# Side-chain swaps in a nanobody against 5-formyltetrahydrofolate cyclo-ligase

Target, 5-formyltetrahydrofolate cyclo-ligase from Euryarchaeota: MLSKSELRARVKEKMKNLDYSKKNIMDEKIRNNVYKIPEYIDADIIFSYVSKEKEVDTLDLIDHSMTQGKIVCVPLTKKEGNSLEARRIDTLNDLRTGNFNILEPKEGTKIVDPKEIEILFIPGLAFGTGFERLGRGGGYFDRFLLQSTGLKVGLAYEFQIFESLPTQKHDIKMDIIITDERIISHV

Starting nanobody (VHH): QVQLVESGGGLVQAGGSLRLSCAASGFTFVILLERWYRQAPGKEREWVAAILVSSDSTYYADSVKGRFTISRDNAKNTVYLQMNSLKPEDTAVYYCNVVERRSPRNKNHYWGQGTQVTVSA

A model of the two together, with the target as the first chain:
């Protein structure tokens, strides 16, 4: 079993070497796999992380969801308490560049109760075939997900999927993992 | 029994206005979301506007933003679509959609029969 450190280094190297043209194709495959699942099609209130350059792209997923009449929430990191809020956005223009060059919702966006969210798209460093999620640290998403009741969907490239991960017993598992190659779900 | 009764469609000249209504009754659980969709001949149904009932927050497709207004009368359990500055491209059958939520993953979608809106040049 690889350590968190070793997994982080391996994933970073694969990401660093990922051609942006190939990344765009892989991102599109992931988006198309999301659009096929009944839980997304039927969802009226969704949550998605707002992707950075080295993550599966979610900006097109967010925009598409809004054009379908879905209510879209994105995370706002709260400075105190090391926690996330779900904030509603109406357009991509409700996002601004925040600290560390991360897009986040503007002030004045409305808070959404996590229990109202039907499906959540979640980032990670790596995902396990047992639906484990290894985050980047700090536990922000794990704490947020404890408050939520919706379907938890990990978005990842296939090279981020491992048979086993060094996770703790109380780490939150995904319900579905979607990659550029497949949809991993319980049968 | 859930019933949706749509009204207010008709023929109007370009630049004119219409107000659609959708009266909803017979729901057992909480109404989450009320929406308007439209379908022009030979095209897929498209979303137009939505209102989240708990907060009265409103949402619009780009093609109607600034011209259409969705609203709700909570006492009458009725949703409205005020359509201003109508264009021939707005010609379609307009459908009311209501989402009833029993639990986070158990919802029912209800659709009206549709009301025709025709915008002449």
């Amino acid at each position: 079993m690889l350590s968190k450190s070793e997994l982080r280094a391996r994933v970073k190297e694969k990401m660093k070497n990922l051609d942006y043209s190939k990344k765009n194709i892989m991102d599109e495959k992931i988006r198309n796999n999301v659009y096929k699942i009944p839980e997304y099609i039927d969802a009226d209130i969704i949550f998605s992380y707002v992707s950075k350059e080295k993550e599966v792209d979610t900006l097109d997923l967010i925009d598409h969801s809004m054009t379908q009449g879905k209510i879209v929430c994105v995370p706002l990191t709260k400075k105190e308490g090391n926690s996330l809020e779900a904030r509603r956005i109406d357009t991509l223009n409700d996002l601004r560049t925040g600290n560390f060059n991360i897009l986040e919702p503007k002030e004045g966006t409305k808070i959404v109760d996590p229990k109202e969210i039907e499906i959540l798209f979640i980032p990670g460093l790596a995902f396990g075939t047992g639906f484990e999620r290894l985050g980047r640290g700090g536990g922000y998403f794990d704490r947020f997900l404890l408050q939520s009741t919706g379907l938890k969907v990990g978005l990842a490239y296939e090279f981020q999927i491992f048979e086993s991960l060094p996770t703790q017993k109380h780490d939150i598992k995904m319900d579905i993992i979607i990659t550029d190659e497949r949809i991993i779900s319980h049968v | 029994q859930v019933q949706l009764v749509e009204s207010g469609g008709g023929l109007v000249q370009a630049g004119g206005s219409l107000r659609l209504s959708c009266a909803a009754s017979g729901f057992t659980f909480v109404i989450l979301l009320e929406r308007w969709y439209r379908q022009a001949p030979g095209k897929e149904r498209e979303w137009v506007a939505a209102i989240l009932v708990s907060s009265d927050s409103t949402y619009y497709a780009d093609s109607v933003k600034g011209r259409f207004t969705i609203s709700r009368d909570n006492a009458k359990n009725t949703v409205y679509l005020q359509m201003n500055s109508l264009k021939p491209e707005d010609t379609a059958v307009y459908y009311c959609n209501v989402v009833e939520r029993r639990s986070p993953r158990n919802k029912n979608h209800y659709w009206g029969q549709g009301t025709q809106v025709t915008v002449s040049a």

Structures and binding effects alike were predicted from computer models, not measured. Numbering is sequential along each chain and follows no antibody scheme.

The site centred on the target's loop residue Asp44, which met binder Leu33 and Arg35 from CDR1 and Val99, Lys107 and His109 from CDR3. CDR2 covered the target's strand residues Ile71 and Arg88, while framework Trp47 lay against target Thr67, Gln68 and Gly69. Each round began from the best design so far, called the parent sequence.

## Round 1: Leu32Val and Lys107Asp

Binder Leu32 grazed target Ile45, while Lys107 formed salt bridges with target Asp44 and Glu118 and hydrogen-bonded to the Asp42 backbone. With both swaps, the nanobody was predicted to be a looser partner, and they were dropped. The variant could not be placed reliably. A carboxylate facing acidic residues was probably repelled, although neither swap was tested alone.

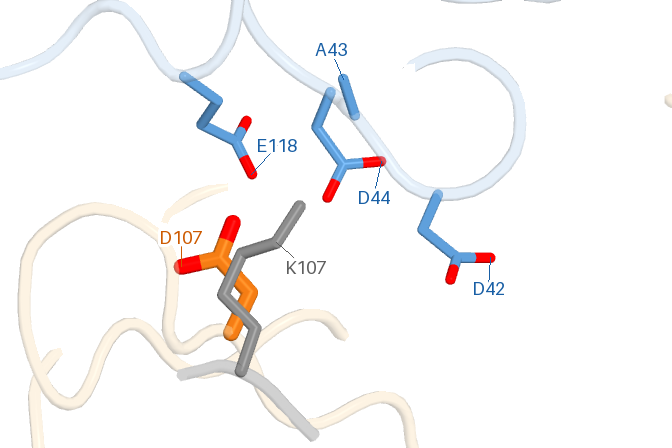
Lys107Asp near target Asp42, Asp44 and Glu118, with the old side chain gray, the new one orange and target residues blue. Here and below, any dashes link polar atoms that lie close in one sampled model; the text counts only contacts that most of the models share.

## Round 2: Pro104Val and Asn106Asp

In CDR3, Pro104 only brushed target Lys115 and Glu118, and Asn106 had no lasting contact. The prediction made this pair a winner, and it entered the parent sequence. Val104 rested against target Glu118, Asp106 remained free, and binder Leu33 gained contact with target Ile71. Replacing the rigid proline may have let the loop settle closer, but either swap could have contributed.

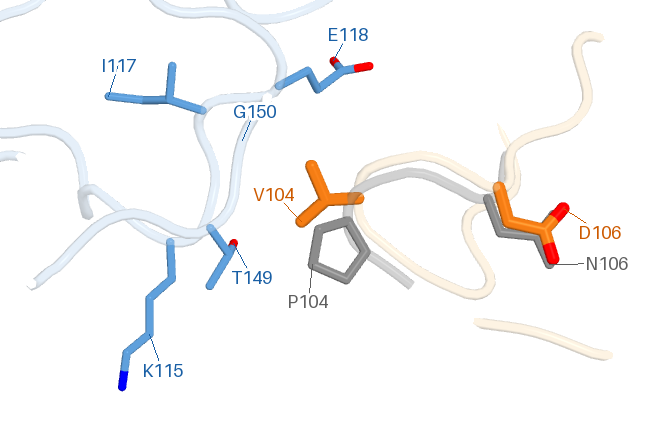
Pro104Val and Asn106Asp with target Lys115, Glu118 and Thr149.

## Round 3: Leu52Ile

Leu52 in CDR2 made a hydrophobic contact with target Ile71. Compared with the parent sequence, the isoleucine variant had worse predicted binding and was set aside. No dependable arrangement of the complex emerged. Isoleucine matches leucine in size but branches nearer the backbone, so shape may have mattered here.

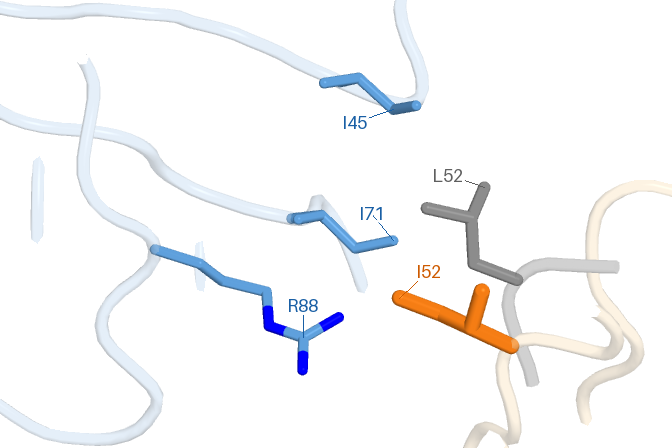
Leu52Ile with target Ile45, Ile71 and Arg88.

## Round 4: Leu32Tyr and Leu33Phe

In the parent's CDR1, Leu32 lay against target Ile45, and Leu33 against target Asp44 and Ile71. The doubly aromatic variant was expected to bind worse and was not kept. Its position on the target was uncertain. One or both rings may have been too bulky for spaces that accommodated leucine.

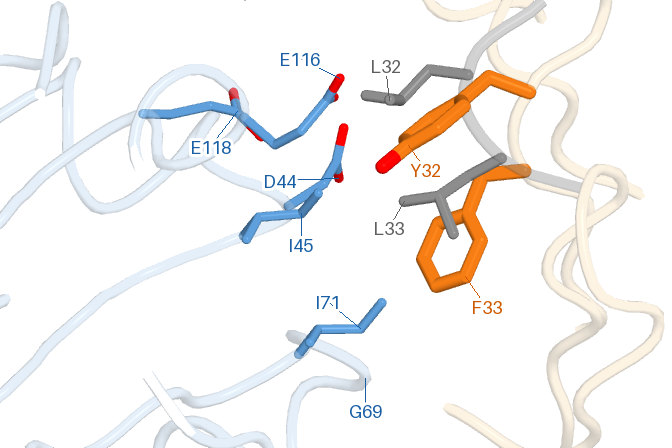
Leu32Tyr and Leu33Phe with target Asp44, Ile45 and Ile71.

## Round 5: Leu33His and Tyr59Trp

Binder Leu33 touched target Asp44 and Ile71, while Tyr59 in CDR2 leaned on target Ile71 and Arg88 and hydrogen-bonded to the latter. In the models, this variant performed far worse than the parent sequence, which was retained. No trustworthy binding mode was found. Histidine is more polar than leucine, and tryptophan is larger than tyrosine and lacks its hydroxyl, so either could have disturbed the fit around Ile71.

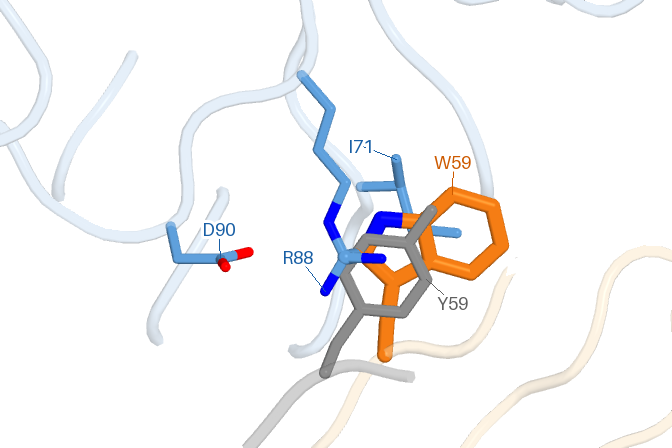
Tyr59Trp with target Ile71, Arg88 and Asp90.

## Round 6: Ser57Ile and Arg105Lys

In this parent, Ser57 in CDR2 skimmed target Arg88 and Lys110, and Arg105 in CDR3 rested on target Leu151. After the swaps, computed affinity was lower, and both were discarded. The new contacts could not be established. Isoleucine may have been a poor neighbour for charged groups, or lysine may have lacked arginine's reach.

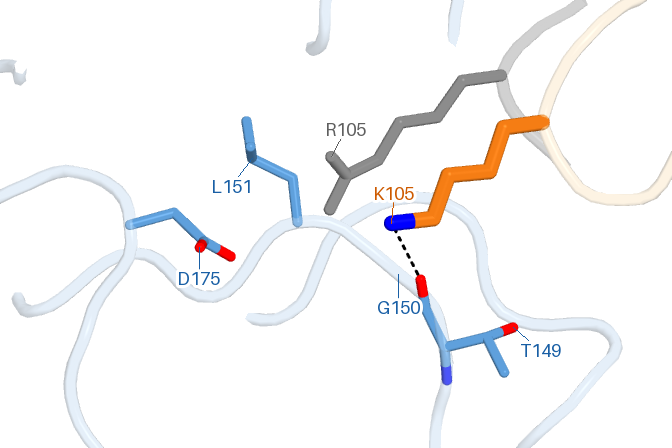
Arg105Lys with target Thr149, Gly150, Leu151 and Asp175.

## Round 7: Ser55Asp

Ser55 in CDR2 had no consistent contact with the target. With aspartate there, the nanobody was predicted to be a far tighter partner, and the swap was carried forward. Asp55 formed salt bridges with target Arg88 and Lys110. This lone change most likely worked by giving the basic patch a complementary charge from a previously unused position.

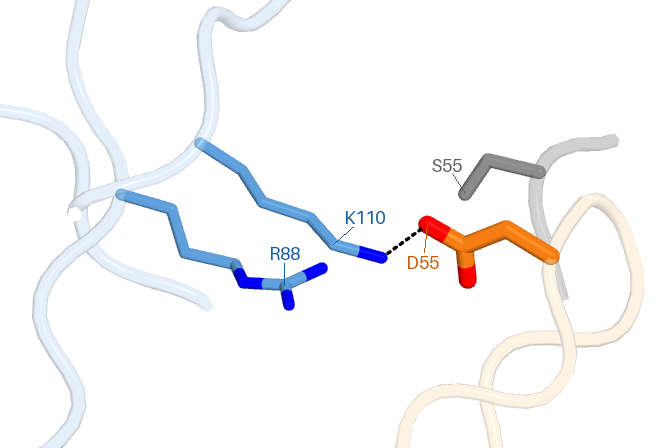
Ser55Asp with target Arg88 and Lys110.

## Round 8: Arg35Asp and Arg105Lys

Binder Arg35 formed a salt bridge with target Asp44 and a hydrogen bond to the Gly69 backbone. Binder Arg105 now bonded to the target's Gly150 backbone, touched Leu151 and paired with Asp175. The prediction marked these swaps as a heavy loss, and they were rejected. The complex had no well-defined geometry. Charge reversal beside Asp44 was the likeliest cause, though Arg105Lys may have added to it.

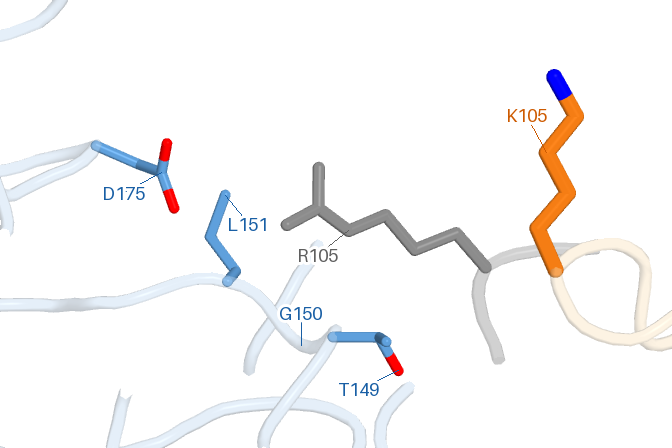
Arg105Lys, overlaid on the earlier design's pose, with target Gly150, Leu151 and Asp175.

## Round 9: Val104Arg and Lys107Gln

Both CDR3 residues lay against target Glu118, and Lys107 also held its salt bridges to target Asp44 and Glu118 and its bond to the Asp42 backbone. Set against the parent sequence, the variant's modelled binding was judged far worse, and it went no further. Its placement was unreliable. As in round 1, losing the positive charge at 107 was a plausible cause, but the larger Arg104 may also have crowded the loop.

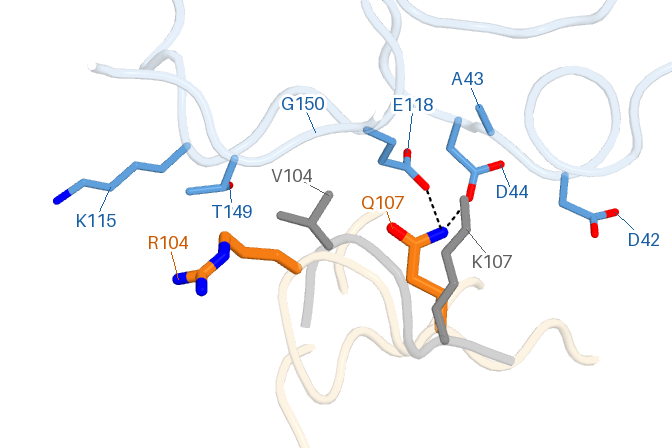
Val104Arg and Lys107Gln with target Asp42, Asp44, Lys115 and Glu118.

## Round 10: Val30Pro and Glu100Asp

Neither Val30 in CDR1 nor Glu100 in CDR3 engaged the target steadily. The variant was expected to bind better and became the parent sequence. Pro30 and Asp100 made no stable contacts either. Elsewhere, binder Val104 gained contact with target Glu116, while binder Arg105 lost its bond to the target's Gly150 backbone. These contacts did not clearly explain the gain, which may have come from altered loop shape.

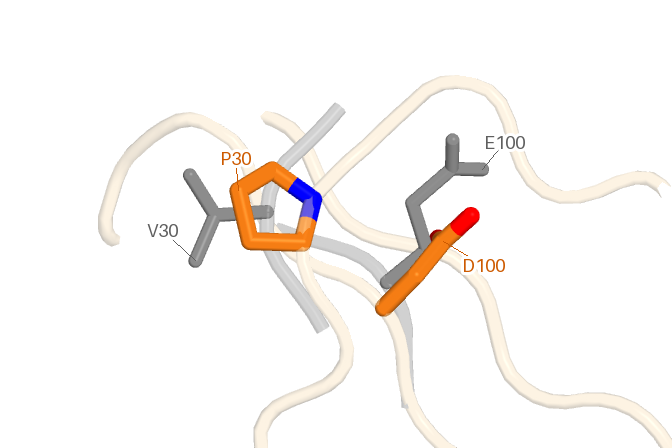
Val30Pro and Glu100Asp, with no target residue near enough to be drawn.

## Round 11: Arg35Lys

Binder Arg35 linked the target's Asp44 side chain and Gly69 backbone. The lysine variant performed worse than the parent sequence in the models, so arginine stayed. Lys35 kept the salt bridge but not the backbone bond. Binder Val104 gained contact with target Thr149, but binder Leu33, Tyr37 and Trp47 lost contacts with target Ile71, Gln68 and Thr67, respectively. Charge alone seemed insufficient: arginine's broad guanidinium group probably helped seat the neighbouring surface by spanning both partners.

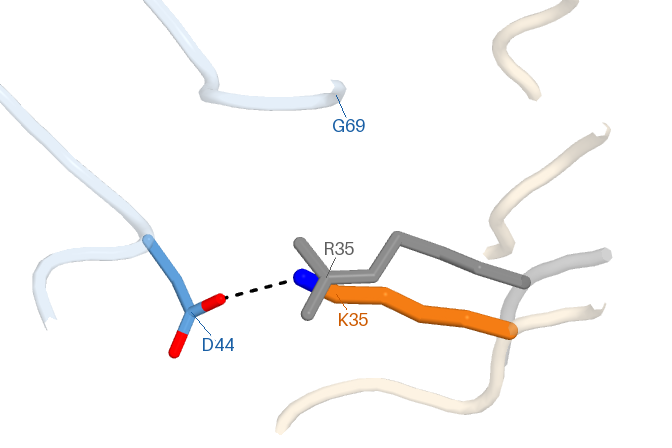
Arg35Lys with target Asp44 and Gly69.

## Round 12: Tyr59Leu and Arg101Lys

Binder Tyr59 hydrogen-bonded to target Arg88 and lay against it and Asp90. Arg101 in CDR3 held target Glu116 through a salt bridge and a backbone hydrogen bond. After the swaps, predicted affinity was lower, and the parent sequence stood. Lys101 preserved the Glu116 interactions, whereas Leu59 touched target Ile71 and Asp90 but no longer Arg88. Binder Leu33 and Leu52 lost Ile71, and binder Arg105 lost a backbone bond to target Thr149. This pattern pointed to the missing tyrosine, without isolating it.

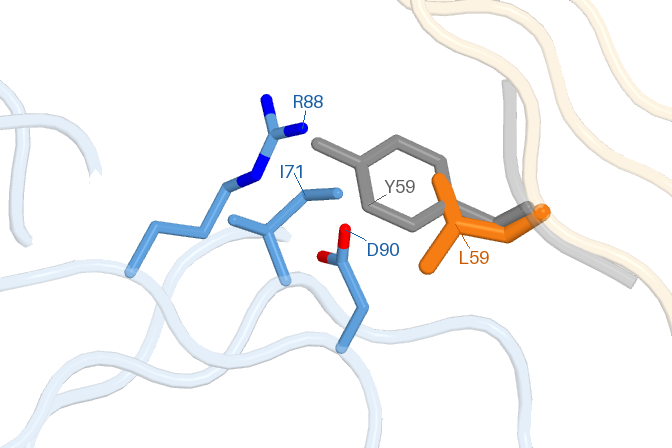
Tyr59Leu with target Ile71, Arg88 and Asp90.

## Round 13: Arg35Leu and Val99His

Binder Arg35 bridged target Asp44 and Gly69, and Val99 in CDR3 sat against Asp44. With these swaps, the nanobody was predicted to be a far looser partner, and neither was adopted. Leu35 made no lasting contact. His99 touched and hydrogen-bonded to Asp44, and binder Leu32 also reached it, but binder Asp55, Arg105 and His109 lost polar links to target Arg88, Thr149 and Asp44, respectively. The new hydrogen bond apparently could not replace what arginine had supplied.

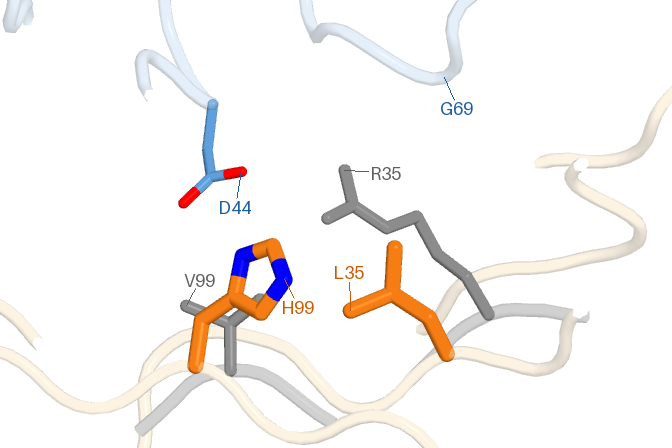
Arg35Leu and Val99His with target Asp44 and Gly69.

## Round 14: Leu52Ile

The swap from round 3 recurred in the newer parent sequence, where binder Leu52 still met target Ile71. It counted as a loss for predicted binding and was left out. This time the model showed Ile52 against target Ile71 and Arg88, with added contact between binder Arg101 and target Glu116. The contacts did not explain the decline, but the repeated result suggested a preference for leucine's shape.

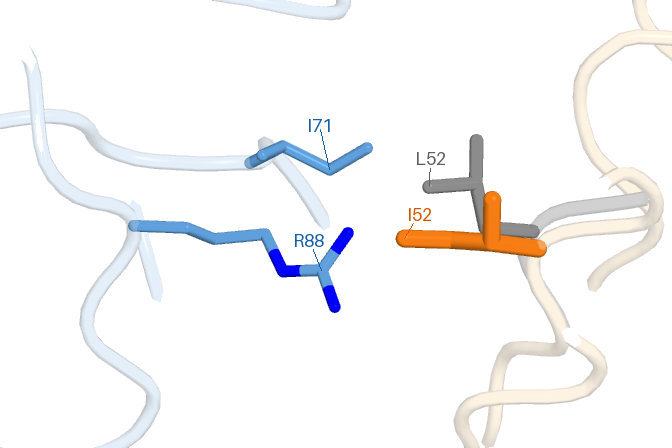
Leu52Ile with target Ile71 and Arg88.

## Round 15: Leu33Lys

Leu33 in CDR1 rested against target Asp44 and Ile71. Relative to the parent sequence, the lysine variant's computed binding was far worse, and leucine remained. No reliable complex was obtained. Although lysine might have paired with Asp44, it probably forced a charge against hydrophobic Ile71, near an aspartate already served by binder Arg35 and Lys107.

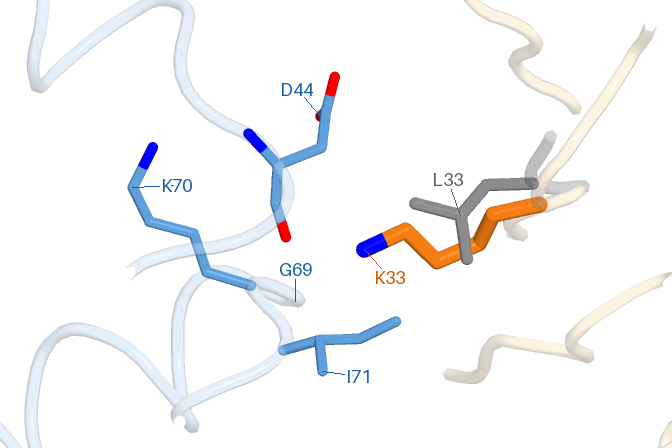
Leu33Lys, overlaid on the earlier design's pose, with target Asp44, Lys70 and Ile71.

## Round 16: Arg35Trp and Val99Asn

Binder Arg35 and Val99 both met target Asp44, and the arginine also bonded to the target's Gly69 backbone. The variant was expected to bind far worse and was not retained. Its contacts could not be assigned with confidence. Bulky, neutral tryptophan could not supply the salt bridge, which likely mattered, though Asn99 may have shared the blame.

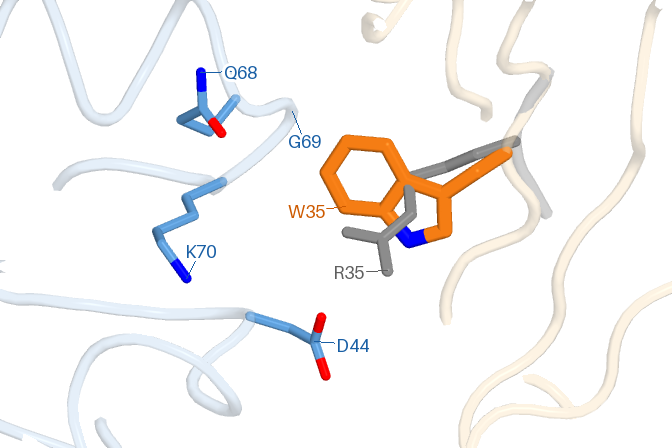
Arg35Trp, overlaid on the earlier design's pose, with target Asp44, Gln68, Gly69 and Lys70.

## The resulting design and the target's preferences

The best design arose in round 10 and carried Val30Pro, Ser55Asp, Glu100Asp, Pro104Val and Asn106Asp. It was predicted to bind far better than the starting nanobody, with a confidently modelled interface.

Final sequence: QVQLVESGGGLVQAGGSLRLSCAASGFTFPILLERWYRQAPGKEREWVAAILVSDDSTYYADSVKGRFTISRDNAKNTVYLQMNSLKPEDTAVYYCNVVDRRSVRDKNHYWGQGTQVTVSA

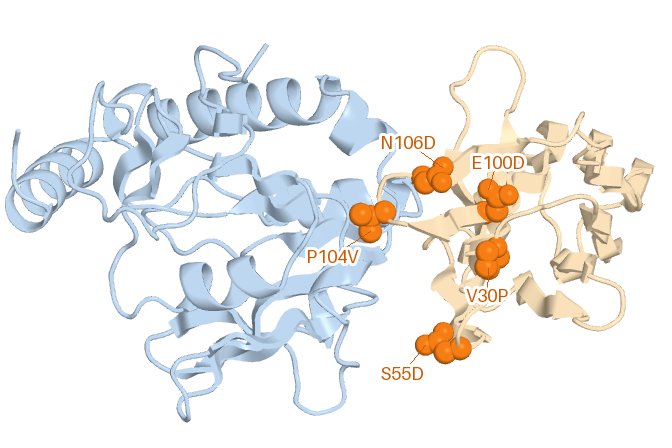
The whole final complex, with the target pale blue, the binder pale orange and side chains that differ from the start as orange spheres.

The predictions favored matched charges on both sides of the target's hydrophobic Ile71. The acidic patch of target Asp44, Glu116 and Glu118 suited arginine at binder position 35, where even lysine fell short, along with lysine at 107 and a basic residue at 101. The basic patch of target Arg88 and Lys110 suited aspartate at binder position 55, the only gain traced to a single swap, supported by hydrogen bonds from binder Ser57 and Tyr59.

For close packing, the models favored binder leucines at 33 and 52 against target Ile71. Binder Leu32, Trp47, Val99 and Val104 completed the surface, with hydrogen bonds from Tyr37, Arg105 and His109. Binder Pro30, Asp100 and Asn106's replacement, Asp106, accompanied gains without steady contacts, so their individual value remained unknown.

The predictions disfavored removing or reversing the positive charge at binder positions 35 and 107, placing charged or aromatic side chains at 33, shifting the branch point at 52, and replacing Tyr59, although several of these inferences rested on paired swaps. Overall, they favored keeping the existing anchors and adding a complementary charge where an unused binder position faced a charged patch.